Scientist: A tryptophan on one of the target's strands lies at the heart of this site. The target is a virulence factor domain-containing protein from the Terrabacteria group: MASYQVMYWKHIPSQVKAWDGEAEAKRMLPDYFQAAIDAYAMKDGSTDMDAYLEGWRWGPVEERAGGPQEVVGSLVEELTAANPRSRLLDPKPE

The starting minibinder is: HPTIVEKQYLLAKELIKKTKSPTIKKKLKELVAFFEKFIPMDEGVLSAIIGKFLFEILVEMAQ

Computed backbone of the complex, before any changes:
Amino acid sequence: MASYQVMYWKHIPSQVKAWDGEAEAKRMLPDYFQAAIDAYAMKDGSTDMDAYLEGWRWGPVEERAGGPQEVVGSLVEELTAANPRSRLLDPKPE
Amino acid sequence: HPTIVEKQYLLAKELIKKTKSPTIKKKLKELVAFFEKFIPMDEGVLSAIIGKFLFEILVEMAQ
């Protein structure tokens, strides 16, 4: 049983971390997630430091069966499946 | 030797001591607070964020 959190910029996940007692693991999502964050930040007024930094947040602490390495691996797979490249990098207008 | 993001953090803290501009000081303090809140973030991503805004602040200080 490991605890975990997903890090987001607004609605877009960026990385995951998991831990159980002293063991820890963290993992970046595939690079297109950061590309999507950059694109949205530019569109949303990336000229304002306050607005950009305010978008970064930790998600809630949750728990899942498995060790930290296993949990971050499963989280990356799930978040990637829920957010395919075409959805994030080619958003429809409106 | 410290990492890139640790060097950026130390530089930001030093600039807070040196600057007489309240506006610049506030921006630097916000950047330092962000670093401290998000330390577990991937160092590459954190360095990119800190580096971008620190560079912009340094340019503003040179004006």

How are changes to the binder judged?

Colleague: Each mutant is compared with the parent, the best design so far. Structures and effects on binding alike come from computational prediction, not measurement.

Scientist: What does phenylalanine 53 to isoleucine do, in helix 3?

Colleague: It is predicted to impair binding severely. Phe53 rests against the target's Met49, Tyr52 and Leu53, and the mutant cannot be placed reliably. A smaller, branched side chain probably covers that hydrophobic patch poorly.

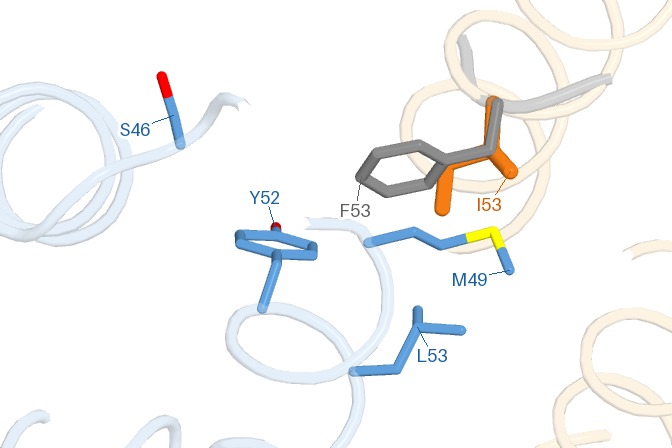
Phenylalanine 53 to isoleucine, laid onto the parent's pose near target Met49, Tyr52 and Leu53, with the old side chain gray, the new orange and target residues blue. The close-ups each come from a single predicted structure, whose polar contacts are dashed; the text counts only contacts that most of the models share.

Scientist: And glutamate 30 to lysine with phenylalanine 38 to histidine, both in helix 2?

Colleague: Computed binding goes down. Lys30 turns a like-charge approach to target Asp50 into a salt bridge. But Phe38 touches target Met7, Trp56, Arg57 and Trp58, whereas histidine keeps only Met7, and binder Pro40 also loses Trp58. The lost packing may outweigh the charge pairing.

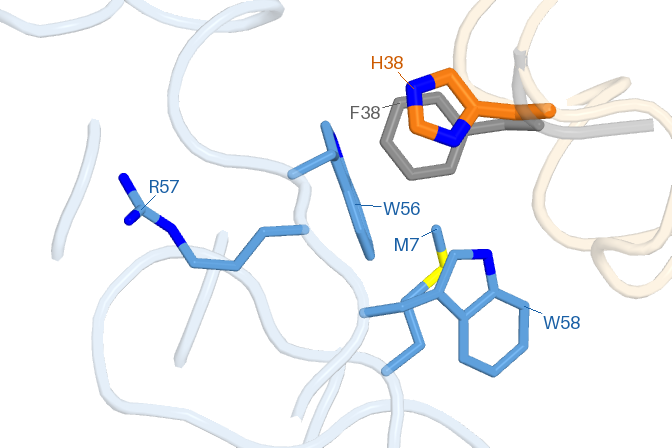
Phenylalanine 38 to histidine, beside target Met7, Trp56, Arg57 and Trp58.

Scientist: What about lysine 27 to threonine in helix 2, with aspartate 42 to tyrosine in the loop?

Colleague: The calculation disfavors the pair. In the parent, Lys27 leans on target Met49, while Asp42 meets target Met28 and makes a backbone hydrogen bond to target Gln15. The mutant's placement is uncertain, and neither change can be singled out.

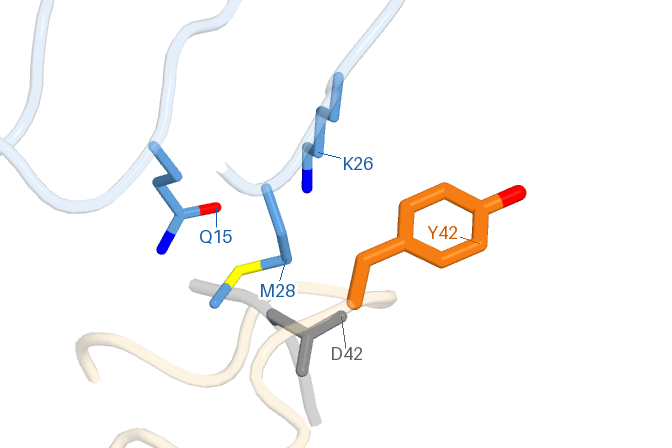
Aspartate 42 to tyrosine, near target Gln15, Lys26 and Met28.

Scientist: Glutamate 30 to glutamine with leucine 31 to phenylalanine, in helix 2?

Colleague: Computed binding falls sharply, and no dependable pose emerges. Glutamine removes the negative charge near target Asp50. Leu31 only grazes target Met49 and Leu53, but a ring there might crowd the interface or the binder's own helices.

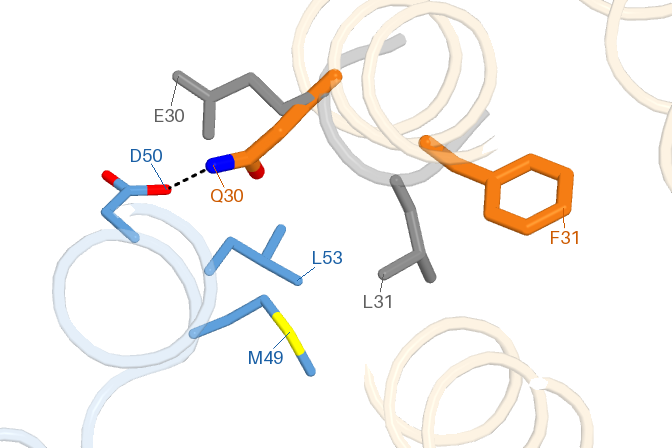
Glutamate 30 to glutamine and leucine 31 to phenylalanine, near target Met49, Asp50 and Leu53.

Scientist: How does valine 45 to phenylalanine fare, in helix 3?

Colleague: It is predicted to impair binding. Val45 fits against target Met28 and Gln34. The mutant has no trustworthy placement, perhaps because a rigid ring is hard to accommodate there.

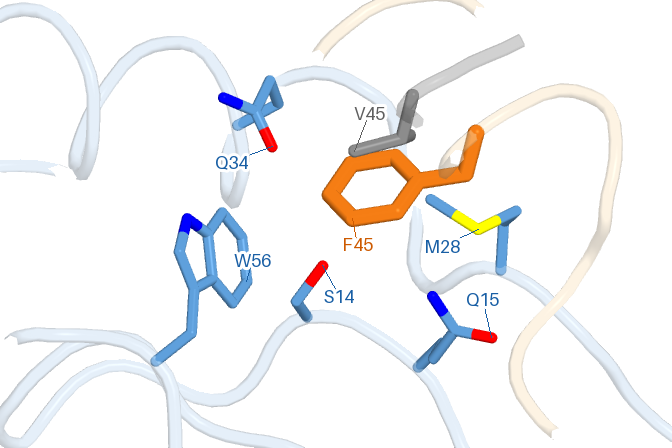
Valine 45 to phenylalanine, near target Met28, Gln34 and Trp56.

Scientist: What of glutamate 30 to lysine with phenylalanine 35 to tyrosine, in helix 2?

Colleague: Computed binding goes up, and this mutant becomes the parent. Lys30 keeps the contact with target Met49 and forms a salt bridge with target Asp50, while neither ring at position 35 steadily touches the target. Replacing repulsion with attraction is the likely reason, though neither change is tested alone.

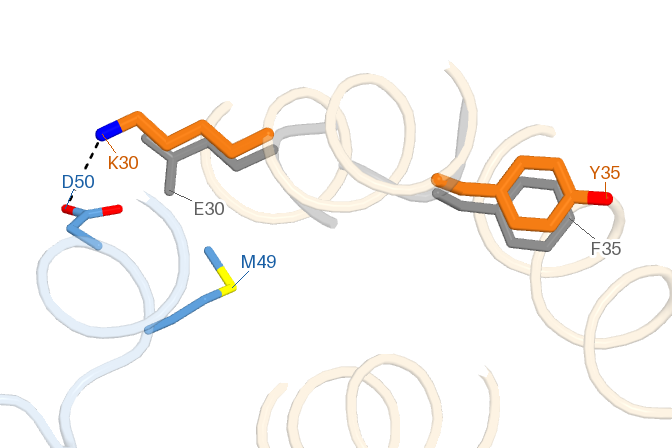
Glutamate 30 to lysine and phenylalanine 35 to tyrosine, with target Met49 and Asp50.

Scientist: And valine 5 to serine, in helix 1?

Colleague: The calculation favors it, so Ser5 is carried forward. Neither residue has a lasting contact with the target, leaving the gain unexplained.

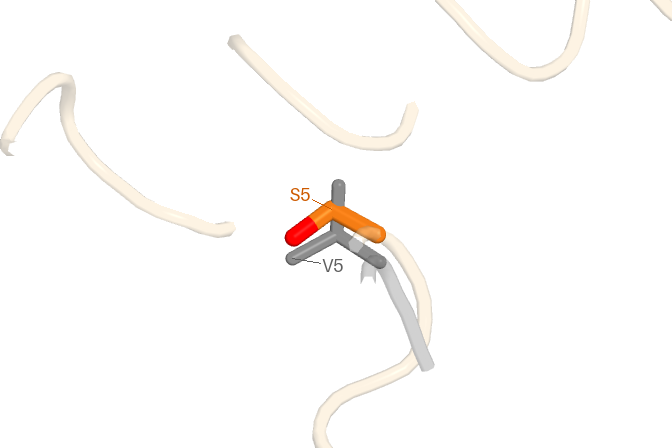
Valine 5 to serine, with no target residue close enough to draw.

Scientist: Phenylalanine 34 to tryptophan in helix 2, with phenylalanine 53 to glycine?

Colleague: That pair is strongly disfavored by the calculation, and its pose is unresolved. Phe34 lies on target Leu53 and Trp56, and in this parent Phe53 also reaches target Asp48. Glycine removes that side chain and tends to loosen helices, so the tryptophan cannot be judged separately.

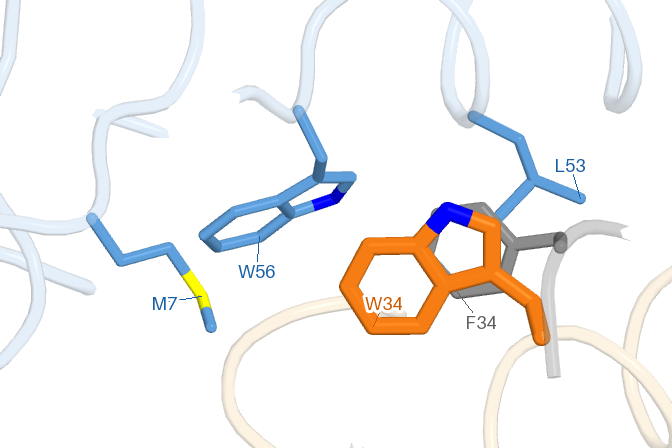
Phenylalanine 34 to tryptophan, beside target Met7, Leu53 and Trp56.

Scientist: What about phenylalanine 53 to proline?

Colleague: Computed binding drops steeply, again without a reliable pose. Proline probably both forfeits the ring's packing on target Asp48, Met49, Tyr52 and Leu53 and distorts helix 3, since it lacks a backbone amide hydrogen.

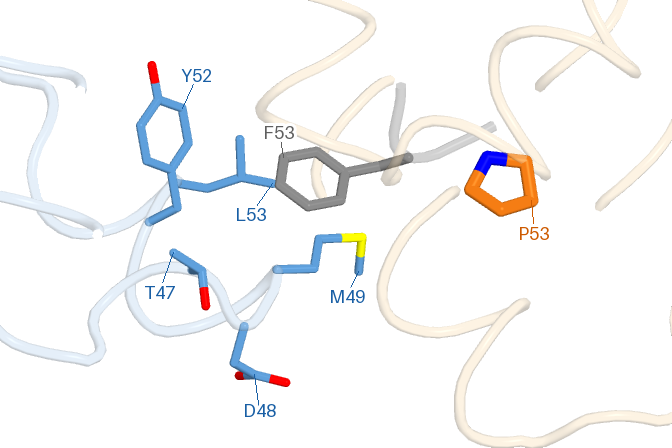
Phenylalanine 53 to proline, laid onto the parent's pose near target Asp48, Met49, Tyr52 and Leu53.

Scientist: And leucine 31 to glutamine with phenylalanine 53 to leucine?

Colleague: Together they are predicted to impair binding greatly. The new leucine keeps target Met49 and Leu53 but loses Asp48 and Tyr52, and Gln31 makes no steady contact. Target Met49 now meets binder Lys52 and Glu56 instead of Lys27 and Lys30, suggesting that the binder shifts.

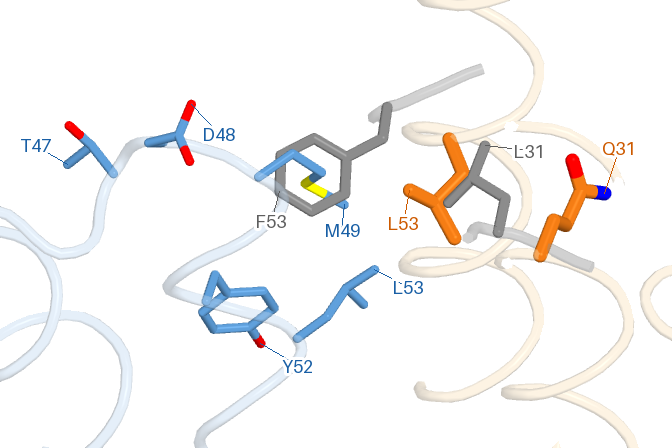
Phenylalanine 53 to leucine and leucine 31 to glutamine, near target Asp48, Met49, Tyr52 and Leu53.

Scientist: In the loop, what does aspartate 42 to threonine do?

Colleague: Computed binding goes far down. Threonine retains the backbone hydrogen bond to target Gln15 and the contact with target Met28, and even adds a hydrogen bond to Gln15. The contacts do not account for the loss.

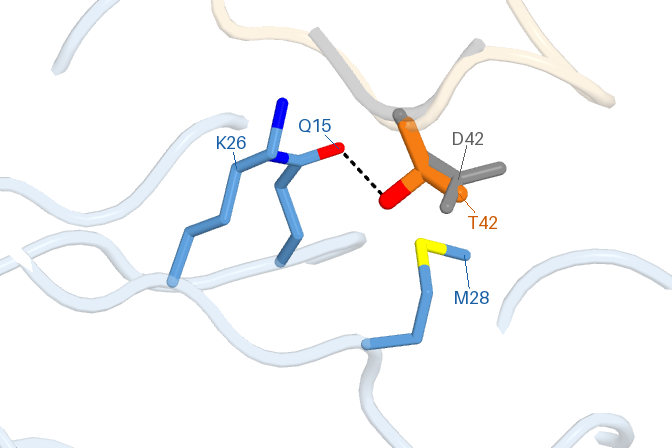
Aspartate 42 to threonine, beside target Gln15, Lys26 and Met28.

Scientist: And proline 40 to aspartate, in the same loop?

Colleague: It is predicted to improve binding and joins the parent. Asp40 gives up proline's packing on target Trp58 but keeps the backbone hydrogen bond to target Lys26, adds another to Gln15 and forms a salt bridge with Lys17. These gains seem to outweigh the like charge of nearby target Glu24.

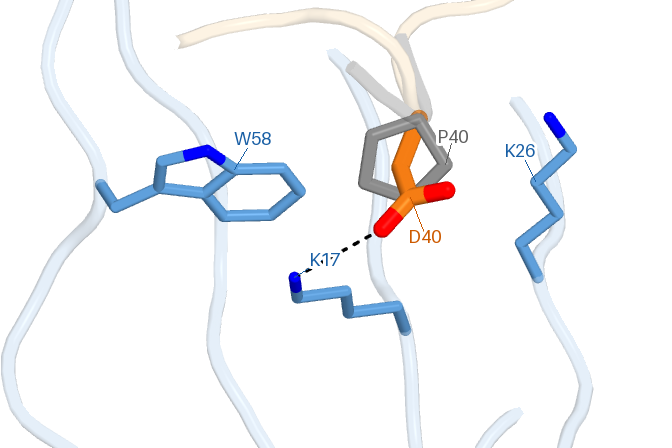
Proline 40 to aspartate, near target Lys17, Lys26 and Trp58.

Scientist: Leucine 31 to phenylalanine, with methionine 41 to leucine in the loop?

Colleague: The calculation heavily disfavors them. Position 31 still touches target Met49, and position 41 still touches target Met7 and Trp56. However, Met49 trades binder Lys27 and Lys30 for Ile57. Both mutants carrying Phe31 fare badly, which casts suspicion on the ring without isolating it.

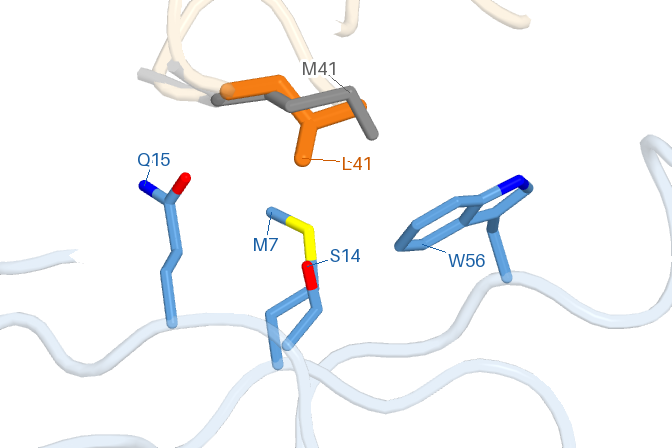
Methionine 41 to leucine, near target Met7, Gln15 and Trp56.

Scientist: What about methionine 41 to glutamine, with isoleucine 57 to alanine in helix 3?

Colleague: Computed binding declines sharply. Gln41 keeps target Met7 but loses Trp56, and Ala57 lacks isoleucine's light touch on target Met49. Both changes remove hydrophobic surface, so either could contribute.

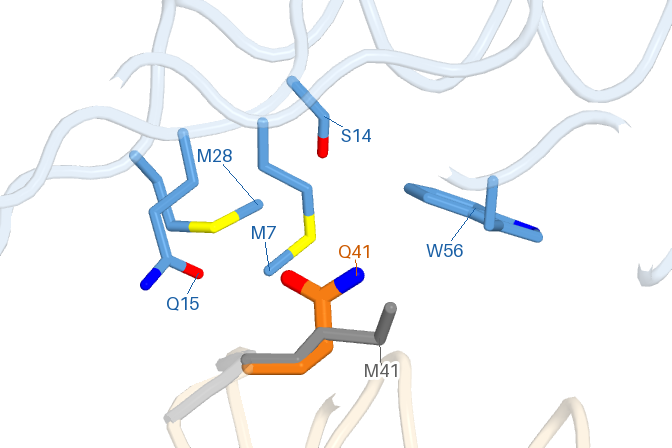
Methionine 41 to glutamine, near target Met7, Gln15, Met28 and Trp56.

Scientist: Aspartate 40 to histidine with valine 45 to isoleucine?

Colleague: This mutant is predicted to impair binding. His40 preserves the backbone hydrogen bonds but loses the salt bridge to target Lys17. Val45 here touches target Met28, Gln34 and Trp56, and isoleucine loses Gln34. Either loss might matter.

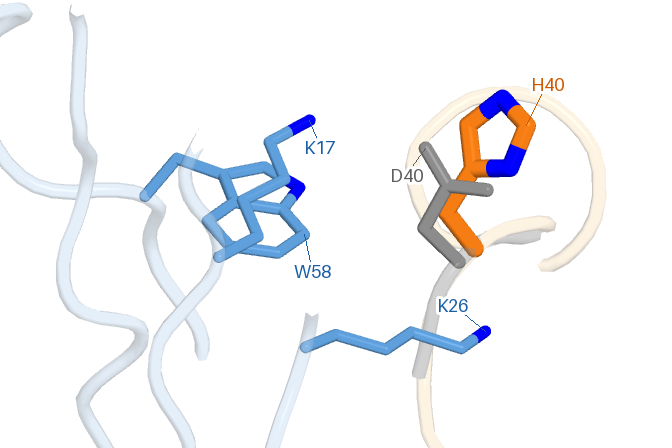
Aspartate 40 to histidine, near target Lys17, Lys26 and Trp58.

Scientist: And lysine 18 to glutamate in helix 1, with lysine 29 to glutamate in helix 2?

Colleague: Computed binding is essentially unchanged, and the parent stays. Neither position steadily engages the target before or after, which may be why reversing the charges is tolerated.

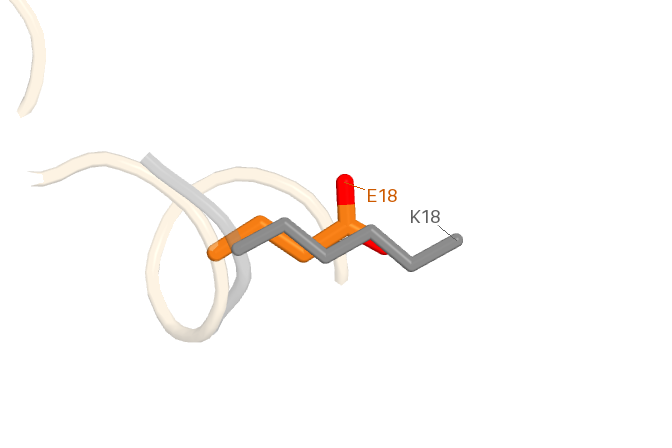
Lysine 18 to glutamate, with no target residue close enough to draw.

Scientist: How does valine 45 to arginine fare?

Colleague: It is about neutral in the calculation and is not kept. Arg45 loses target Met28 and Trp56 but stays against Gln34 and hydrogen bonds to it, possibly an even trade. Unlike phenylalanine, arginine is flexible, so shape may matter more than size here.

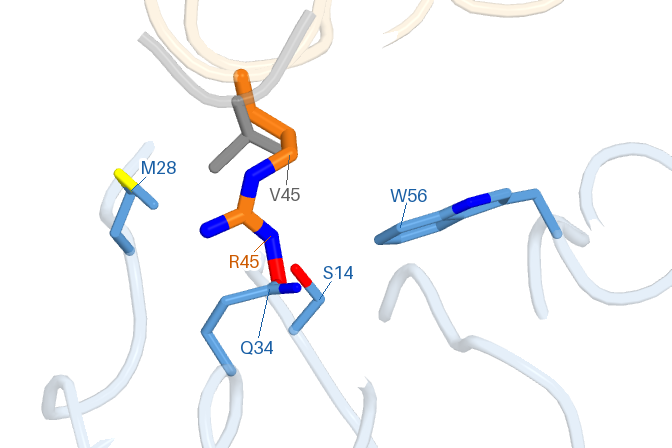
Valine 45 to arginine, near target Met28, Gln34 and Trp56.

Scientist: Which design ranks best overall?

Colleague: The one with valine 5 to serine, glutamate 30 to lysine, phenylalanine 35 to tyrosine and proline 40 to aspartate. Its computed binding is far better than the starting design's, and its interface is confidently predicted: HPTISEKQYLLAKELIKKTKSPTIKKKLKKLVAFYEKFIDMDEGVLSAIIGKFLFEILVEMAQ

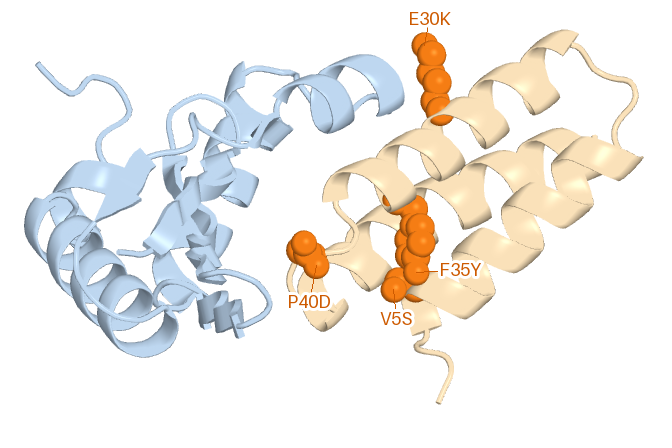
The whole final complex, with the target pale blue, the binder pale orange and side chains that differ from the start as orange spheres.

Scientist: So what does this target want from a binder?

Colleague: The predictions favor a hydrophobic core of contacts flanked by complementary charges. Binder Phe53 covers target Met49, Tyr52 and Leu53, while binder Phe34, Phe38, Met41, Val45 and Ile49 gather around target Trp56. Support is strongest for the ring at 53; positions 34, 38 and 41 change only in pairs, and 49 is untested. At the edges, the favored design has lysine at 30 facing target Asp50, aspartate at 40 facing target Lys17, and aspartate retained at 42. Serine at 5 is favored for no evident reason.

The predictions argue against smaller or helix-breaking residues at 53, threonine at 42 and phenylalanine at 45, where valine or arginine serves. Less certainly, they disfavor replacing Leu31 or putting more polar side chains at 38 and 41.